# Antibody swaps against a Desulfovibrio DUF5655 protein

The target was a DUF5655 domain-containing protein from Desulfovibrio, possibly a single domain of it.

Target sequence: MNNSQQEFEAFLQAWEEDQLKLKPYCLKLYETLKQNQQIIFDYKARPNVSYSLRASFTQAKGKFSSRPLFVLLDIIDDEPESRWLSVCFYADMINDQDELGDFVPKGLLGEDALCFNLDEENANLLEYVVKRLNEAINNAK

Starting antibody Fv, numbered sequentially along each chain: VH: QVQLQESGPGLVAPSQSLSITCTVSGFSLTDYIVNWVRQPPGKGLEWLGMISYSGSIYYNSALKSRLSISKDNSKSQVFLKMNSLHTDDTARYYCARTRRLAMSYWGQGTTVTVSS VL: DIVLTQSPASLSASVGETVTITCRASGNDGLYVAWYQQKQGKSPQLLVYYASRLADGVPSRFSGSGSGTQYSLKINSLQPDDFGSYYCQHYDIPWTFGGGTKLEIK

In silico complex, binder last:
């Protein structure tokens, strides 16, 4: 476990449940990523503003291997007790069939992005985003 | 109604210190980030720093040695202090409230002139 | 620190035209860009945040896009009230502004 991953796990352990109750959503997304031992993390903390977790593969070989990440998870903390999540994928790595993502032209490292906001309790949206995350994991290999 | 109002000295001599107060209403300083931004005459915007809802402070790297930001939550006031003033510090100074990482509400600004 | 280079520095256009303003970042930051409008003598106002999301009350003829190190603000069908200065801002700490673009009526 690298230093970034250890720092992110310390952040998660220190995160007390807040009014929006979205820590379990963040944990679900992280545990989904953590199941694959070839995924590595880059974590940047901006205390009481935002926390970013980027995921990549150490040995990616496919058509997307030139990308420095395959998913960006942001935890936004600019208001008390109200941490919420933004999950961004490259648009061509997932199938957003239900059109639930925000399409952001060239918004992720110069390429089109689909971003999902988990900013209220919505178990169906979390499940949908986890499926999209598994698609991105499979395509990033 | 969200409002921010800056109050400053107007005219200050070089080498002296600048103090500006941002008085807020319609929200609590324990709930939002407040930023300081300045704009020299005829020029662009320059971010000076911010104080978070919990009191964490971040500064413009080039100005950090001369800046101090603080707040008094009970008085609904945010303070900017800048030391060792130069004529280049002449500007309109704004405070602004952040939501979702962007400055969505701004004060009207107060002009500070640094001149002998 | 991220340096933002905004272009053009000034631009003349007619009512009804479409214009694009660009902002180039020295680093690779993803979606941490906002755009502000400042009319002469007034405080800045937020137009776009998170690269492409419109602030409340902003007309849909404004749109933002991001591109790794390049970000754009597009204004379709310019109205008289759109003339003024526009600033991009990067908000991955420390926060920084671009140099601004003055949009003038032709």
């Amino acid at each position: 476990m690298n230093n970034s991953q250890q720092e992110f796990e310390a952040f998660l352990q220190a995160w007390e449940e807040d009014q929006l109750k979205l820590k379990p959503y963040c944990l679900k997304l992280y545990e989904t990523l953590k199941q694959n031992q070839q995924i590595i993390f880059d974590y940047k903390a901006r205390p009481n503003v935002s926390y970013s977790l980027r995921a990549s593969f150490t040995q990616a070989k496919g058509k997307f291997s030139s990308r420095p990440l395959f998913v960006l998870l942001d935890i936004i903390d600019d208001e008390p007790e109200s941490r919420w999540l933004s999950v961004c994928f490259y648009a061509d790595m997932i199938n957003d069939q239900d059109e639930l993502g925000d399409f952001v032209p060239k918004g992720l490292l110069g390429e089109d992005a689909l971003c999902f906001n988990l900013d209220e309790e919505n178990a169906n949206l979390l499940e949908y985003v986890v499926k999209r995350l598994n698609e991105a994991i499979n395509n990033a290999k | 109604q969200v409002q921010l109002q800056e109050s400053g000295p107007g005219l200050v001599a070089p080498s002296q210190s600048l103090s500006i107060t941002c008085t807020v209403s319609g929200f609590s300083l324990t709930d939002y980030i407040v930023n300081w931004v300045r704009q020299p005459p005829g020029k662009g915007l320059e971010w000076l720093g911010m104080i978070s809802y919990s009191g964490s402070i971040y500064y413009n790297s080039a100005l950090k040695s001369r800046l101090s930001i603080s707040k008094d939550n009970s008085k609904s006031q945010v303070f900017l202090k800048m030391n060792s003033l130069h004529t280049d510090d002449t500007a309109r100074y704004y405070c602004a409230r952040t939501r979702r990482l962007a400055m969505s509400y701004w004060g009207q600004g107060t002009t500070v002139t640094v001149s002998s | 620190d991220i340096v933002l280079t905004q272009s053009p520095a000034s631009l003349s256009a007619s009512v009804g035209e479409t214009v694009t303003i660009t902002c180039r970042a020295s680093g690779n930051d993803g979606l941490y860009v906002a755009w502000y409008q400042q009319k002469q003598g007034k405080s800045p106002q937020l137009l776009v945040y998170y690269a492409s999301r419109l602030a409340d009350g902003v007309p849909s003829r404004f749109s933002g896009s991001g591109s790794g190190t390049q970000y754009s603000l597009k204004i379709n069908s310019l109205q008289p009230d759109d003339f003024g200065s526009y600033y991009c801002q990067h908000y991955d700490i420390p926060w920084t502004f671009g140099g601004g673009t003055k949009l003038e009526i032709k």

All structures and binding effects here came from computation, not measurement.

## Round 1

The first swap was VH p.Arg100Tyr, in CDR-H3. The arginine formed a salt bridge with target Asp119, rested against Trp84 and hydrogen-bonded to Asp78 through its backbone.

The variant's predicted affinity roughly matched the baseline, which remained the starting design. Tyrosine kept the backbone bond and the Trp84 contact, suggesting that the lost salt bridge was dispensable.

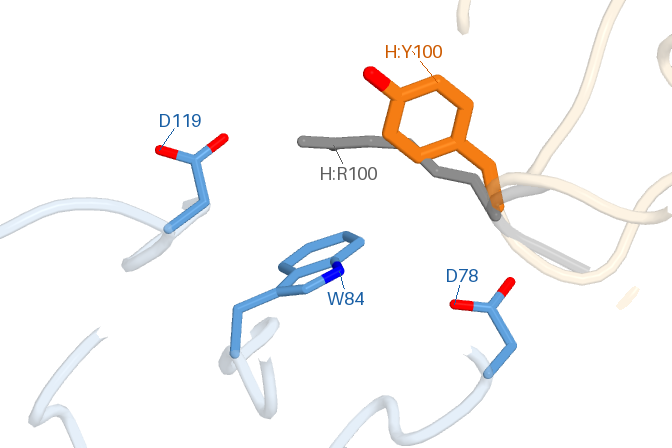
VH p.Arg100Tyr with target Asp78, Trp84 and Asp119; close-ups show old side chains in gray, new ones in orange and target residues in blue. Throughout, dashed lines are the polar contacts of just the one model drawn; the text goes by what most predictions agree on, which may be fewer bonds.

## Round 2

VH p.Ser52Tyr was paired with VL p.Tyr32Ala. The serine grazed target Asn48, while the tyrosine lay against target Arg46 and hydrogen-bonded to Ser52 and Asp74.

Incorporating both reduced predicted affinity, and they were dropped. The complex could not be modelled reliably. Crowding near Asn48 or lost VL contacts could have been responsible.

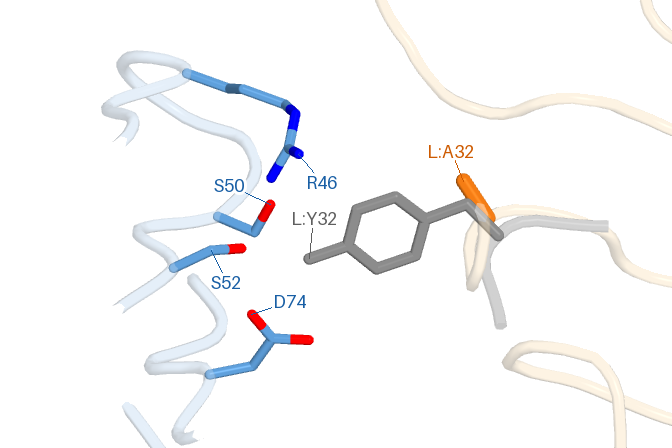
VL p.Tyr32Ala with target Arg46, Ser50, Ser52 and Asp74.

## Round 3

VL p.Tyr32Phe removed only the hydroxyl from that same tyrosine, the group suited to bonding with target Ser52 and Asp74.

Engagement was predicted to be preserved, and the baseline stood. Phenylalanine merely brushed Asp74, so those hydrogen bonds seemed inessential.

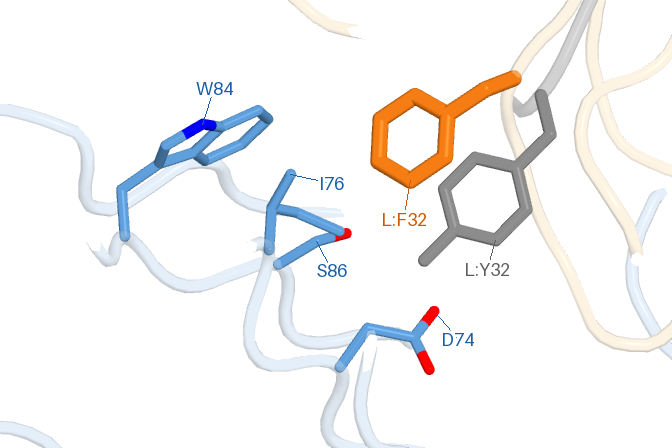
VL p.Tyr32Phe, with the old binder overlaid on the new pose, and target Asp74, Ile76, Trp84 and Ser86.

## Round 4

VH p.Ser56Gly and VH p.Tyr58Arg both altered CDR-H2. The serine hydrogen-bonded to target Asn48, and the tyrosine to the backbone of Pro47.

This variant's computed affinity fell, and it was discarded. No dependable pose emerged. Removing neighboring anchors may have loosened the hold on this target loop, though neither swap was tested alone.

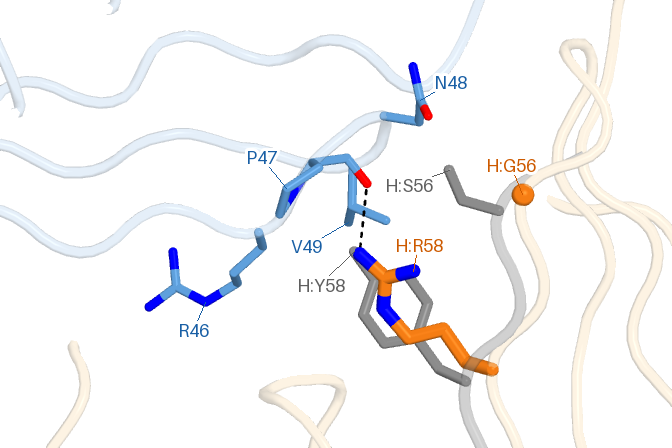
VH p.Tyr58Arg and p.Ser56Gly with target Arg46, Pro47, Asn48 and Val49.

## Round 5

VH p.Tyr58Phe and p.Arg100Gln came with VL p.Tyr32Leu and p.Arg53Glu. In that order, the old residues bonded to the target's Pro47 backbone, to Asp78 and Asp119, to Ser52 and Asp74, and to Asp102.

Incorporating the set lowered predicted affinity, so the baseline held. The pose was uncertain. Glutamate facing target Asp102 could have turned attraction into repulsion, but it was only one suspect.

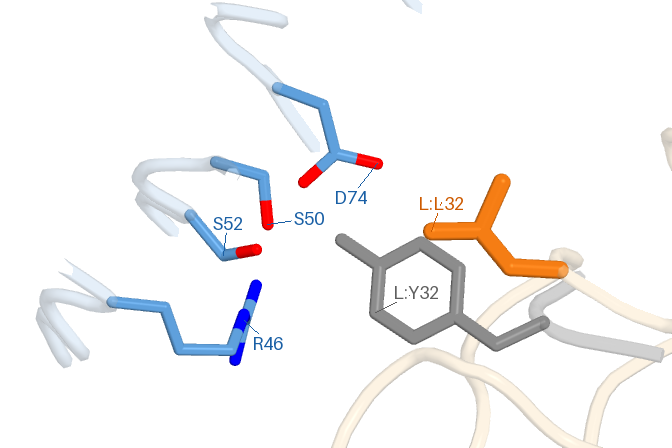
VL p.Tyr32Leu with target Arg46, Ser50, Ser52 and Asp74.

## Round 6

VH p.Arg99His replaced a CDR-H3 arginine that formed a salt bridge with target Glu79.

With this swap, predicted engagement was enhanced, and the variant became the baseline. Histidine hydrogen-bonded to Glu79 and the pose shifted: VH Tyr58 met target Val49, and VL Asn28 made a backbone bond with target Leu109, while VL Tyr32 left target Arg46 and Ser52. A compact polar ring may have fitted the acidic loop better than a long, charged chain.

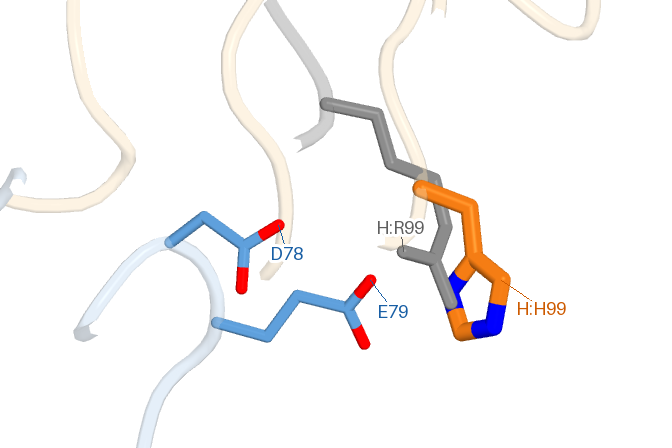
VH p.Arg99His with target Asp78 and Glu79.

## Round 7

VH p.Ser52Ala accompanied VL p.Gly30Asp. The serine sat against target Asn48, and the glycine shared a backbone hydrogen bond with target Gly107.

The variant's modelled affinity was about level with the baseline, and neither swap was kept. In a shifted pose, alanine only skimmed Asn48 and aspartate formed a salt bridge with target Arg46. Lost backbone bonds to target Gly107 and Leu109 may have offset that gain.

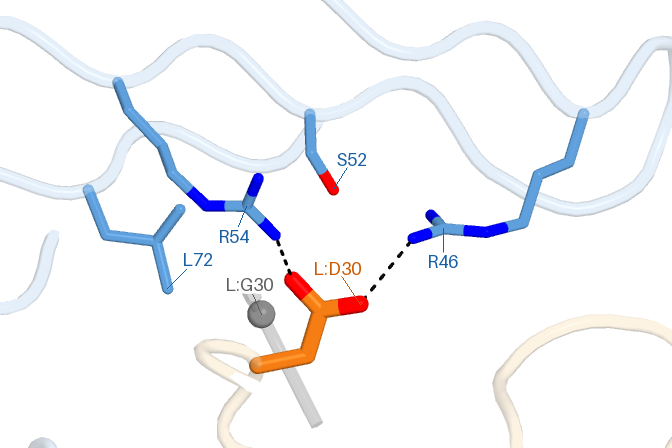
VL p.Gly30Asp, with the old binder overlaid on the new pose, and target Arg46, Ser52, Arg54 and Leu72.

## Round 8

VL p.Ala51Thr enlarged a CDR-L2 residue that lightly contacted target Phe103.

Incorporating it reduced predicted affinity, and alanine stayed. Threonine pressed against target Val104, but VL Asn28 and Gly30 lost their backbone bonds to target Leu109 and Gly107. In this pose, the branched side chain may have nudged CDR-L1 away.

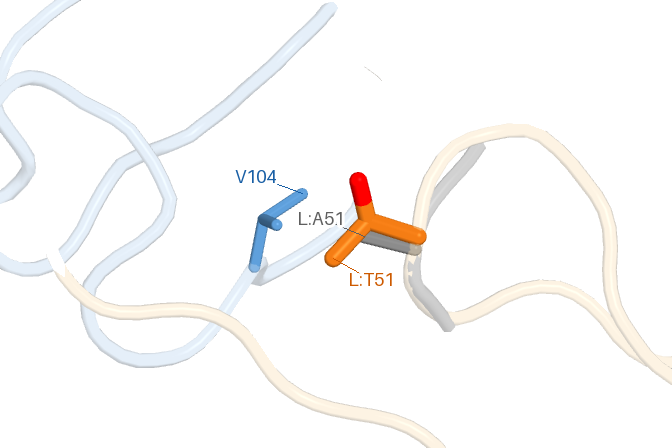
VL p.Ala51Thr, with the old binder overlaid on the new pose, and target Val104.

## Round 9

VH p.Asp31Lys was combined with VL p.Tyr32Thr. The aspartate skirted target Asp78, Glu79 and Pro80. The tyrosine now lay against target Cys115 and hydrogen-bonded to Asn117.

Predicted engagement was essentially preserved, leaving the baseline unchanged. Lysine found no salt bridge despite its acidic neighbors, and threonine made no lasting contact. The pose moved, and new packing, including VL Tyr50 on target Ile76, may have compensated.

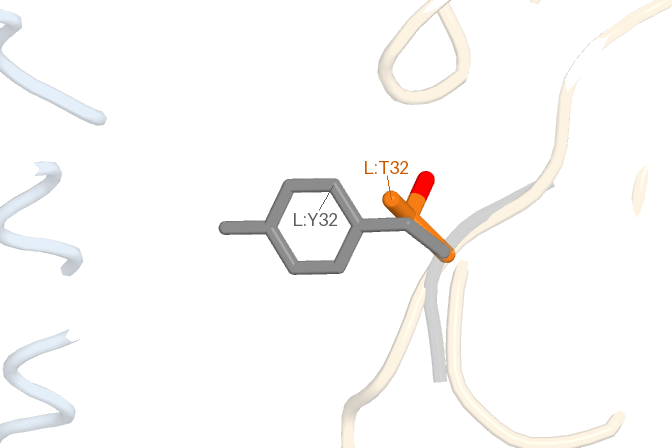
VL p.Tyr32Thr, with the old binder overlaid on the new pose and no target residue near enough to draw.

## Round 10

Next came VH p.Ser54Asp with VL p.Asp29Ile. The serine hydrogen-bonded to target Asn48, and the aspartate paired with target Arg54.

The variant's predicted affinity dropped sharply, and it was set aside without a trustworthy pose. Possible causes included a disturbed Asn48 contact, added negative charge near the target's acidic loop, and the lack of a replacement partner for Arg54.

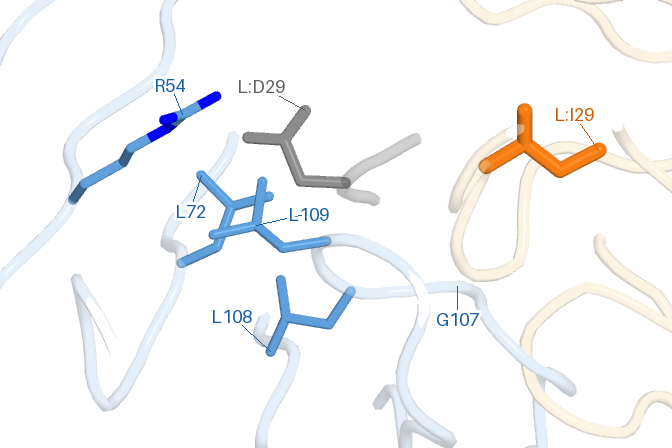
VL p.Asp29Ile, overlaid on the earlier design's pose, with target Arg54, Leu72, Gly107, Leu108 and Leu109.

## Round 11

VH p.Ser52Ala returned, this time with VH p.Thr98Asn. The serine rested on target Asn48, while the threonine scarcely reached Glu79.

Incorporating the pair boosted predicted affinity, and both entered the baseline. Alanine kept the Asn48 contact, and asparagine hydrogen-bonded to target Asp78. As the pose shifted, VH Tyr53 bonded to the target's Asp77 backbone and VH Leu101 regained target Val49. An amide donor suits a carboxylate, which plausibly helped, although its effect was not isolated.

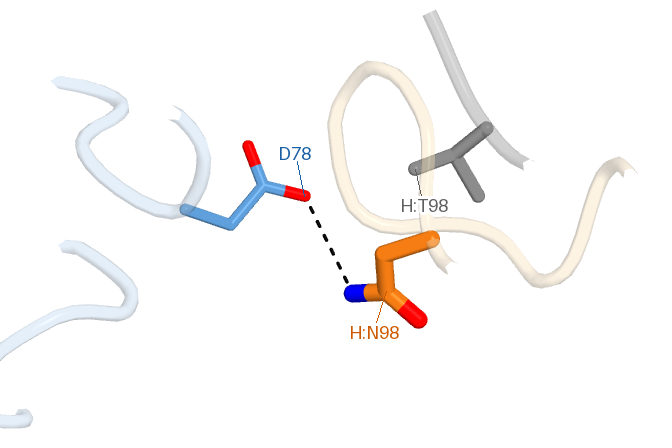
VH p.Thr98Asn with target Asp78.

## Round 12

VL p.Ala51Thr was tried on the new baseline, where the alanine had no consistent target contact.

Engagement was predicted to be severely impaired, and the swap was rejected. No reliable pose was found, and the contacts did not explain the size of the loss.

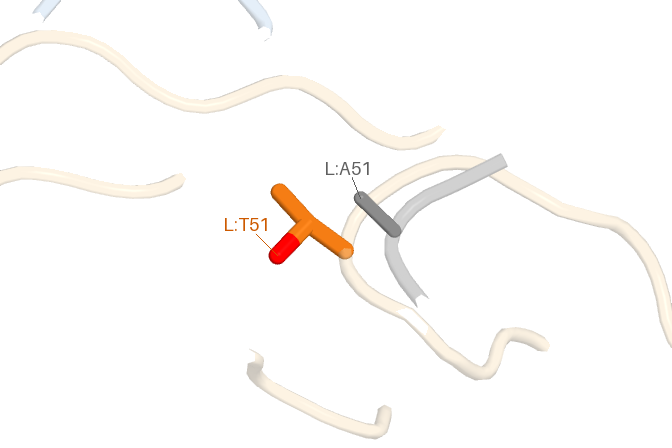
VL p.Ala51Thr, with no target residue near enough to draw.

## Round 13

VH p.Asp31Ser joined VL p.Asp29Ile, p.Gly30Asp and p.Tyr91Thr. VH Asp31 bordered the target loop from Asp78 to Glu81. VL Asp29 formed salt bridges with target Lys44, Arg46 and Arg54, VL Gly30 grazed Arg54, and VL Tyr91 had no stable contact.

The variant's predicted affinity rose, and all these swaps were carried forward. VH Ser31 hydrogen-bonded to target Glu81. VL Asp30 took over target Arg46 and Arg54, VL Ile29 made no steady contact, and VL Thr91 brushed target Val49. VH Ile33, Met50 and Tyr58 also gained contact with target Asn48.

The set may have eased repulsion at the acidic loop while keeping an acid beside the arginines, something p.Asp29Ile had lacked in round 10. No single swap could be credited.

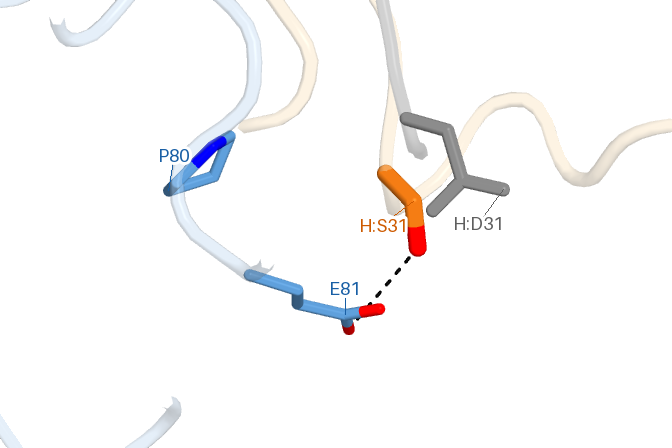
VH p.Asp31Ser with target Pro80 and Glu81.

## Round 14

VH p.Ser104Asp changed a CDR-H3 residue with no regular target contact.

Incorporating it reduced computed affinity, so serine remained. Aspartate did not engage the target either, but the backbone bond of VH Arg100 moved from target Glu79 to Asp78, and VH Met50 left target Asn48. The cost was probably indirect, perhaps through loop shape or added negative charge.

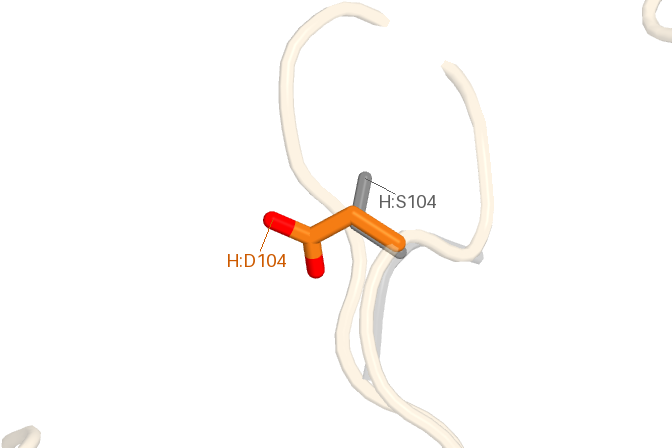
VH p.Ser104Asp, with no target residue near enough to draw.

## Round 15

VH p.Arg97Leu and p.Leu101Val were combined with VL p.Asp30Ser and p.Leu31Phe. VH Arg97 grazed target Glu79, while VH Leu101 nestled against target Val49 and Ile76 and bonded to Asp78 through its backbone. VL Asp30 paired with target Arg46 and Arg54, and VL Leu31 lay on target Gly107.

Predicted engagement was greatly impaired, and the baseline stayed. The pose could not be placed with confidence. Shortening the hydrophobic anchor and removing the arginines' partner were plausible, but inseparable, causes.

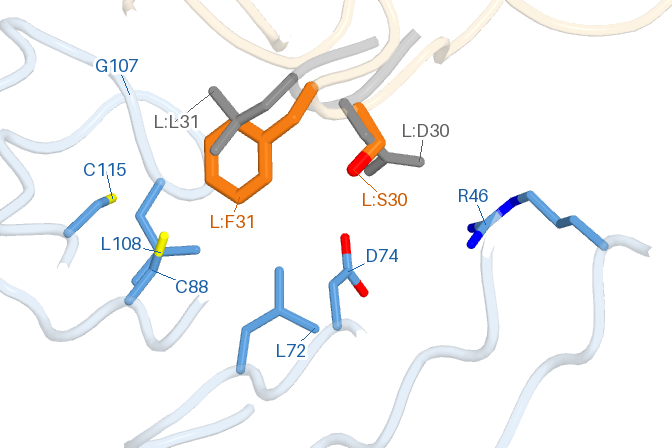
VL p.Leu31Phe and p.Asp30Ser with target Arg46, Leu72, Asp74, Cys88, Gly107, Leu108 and Cys115.

## Round 16

VL p.Ala51Thr was tested again, with the alanine still lacking a steady target contact.

The variant's predicted affinity approximately matched the baseline, and it was not adopted. Threonine lightly touched target Val104, and VL Arg53 gained a hydrogen bond to target Ser86. Tolerance for threonine apparently depended on the surrounding sequence and pose.

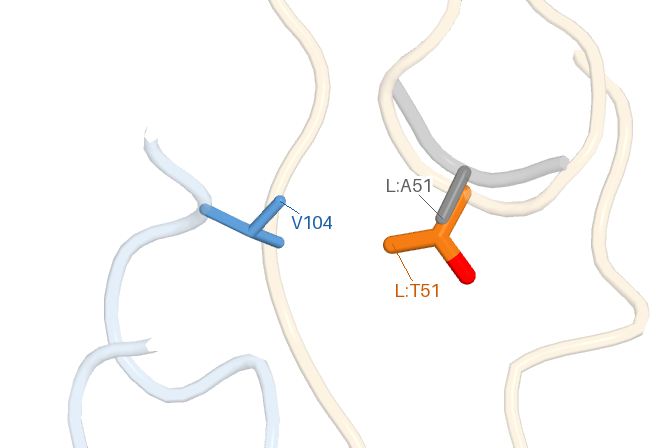
VL p.Ala51Thr with target Val104.

## The final design

The best design came from round 13. It carried VH p.Asp31Ser, p.Ser52Ala, p.Thr98Asn and p.Arg99His, plus VL p.Asp29Ile, p.Gly30Asp and p.Tyr91Thr. It was predicted to bind far better than the start, with a confidently modelled interface.

Final sequence: VH: QVQLQESGPGLVAPSQSLSITCTVSGFSLTSYIVNWVRQPPGKGLEWLGMIAYSGSIYYNSALKSRLSISKDNSKSQVFLKMNSLHTDDTARYYCARNHRLAMSYWGQGTTVTVSS VL: DIVLTQSPASLSASVGETVTITCRASGNIDLYVAWYQQKQGKSPQLLVYYASRLADGVPSRFSGSGSGTQYSLKINSLQPDDFGSYYCQHTDIPWTFGGGTKLEIK

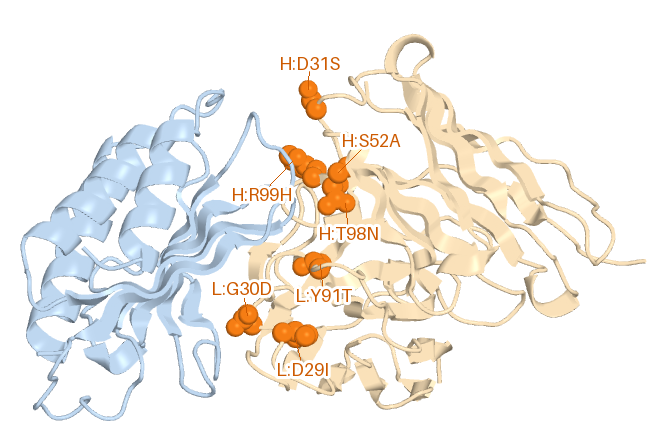
The whole final complex, with the target pale blue, the binder pale orange and side chains that differ from the start as orange spheres.

## What this target wants

The predictions favored largely neutral hydrogen-bond donors along the target's acidic Asp77–Glu81 loop: VH Tyr53 for Asp77, Asn98 for Asp78, His99 for Glu79 and Ser31 for Glu81. Positive charge there offered no clear advantage. They also favored an acid in CDR-L1, finally VL Asp30, facing target Arg46 and Arg54.

The modelled packing rested on VH Leu101 against target Val49 and Ile76, and on VH Arg100 and VL Tyr49 and Tyr50 around target Trp84. VH Tyr53 and Tyr58 hydrogen-bonded to target Asn48, while VL framework residues 65–67 held the target loop around Pro105. VH position 100 accepted tyrosine, and VL Tyr32 was replaceable in earlier designs despite its contacts.

The predictions argued against aspartate at VH 104 and threonine at VL 51, which never helped. More tentatively, since these swaps came in groups, they disfavored bulk at VH 52, disrupting the CDR-H2 bonds around target Asn48, shortening VH Leu101 and leaving the target's arginines without an acidic partner.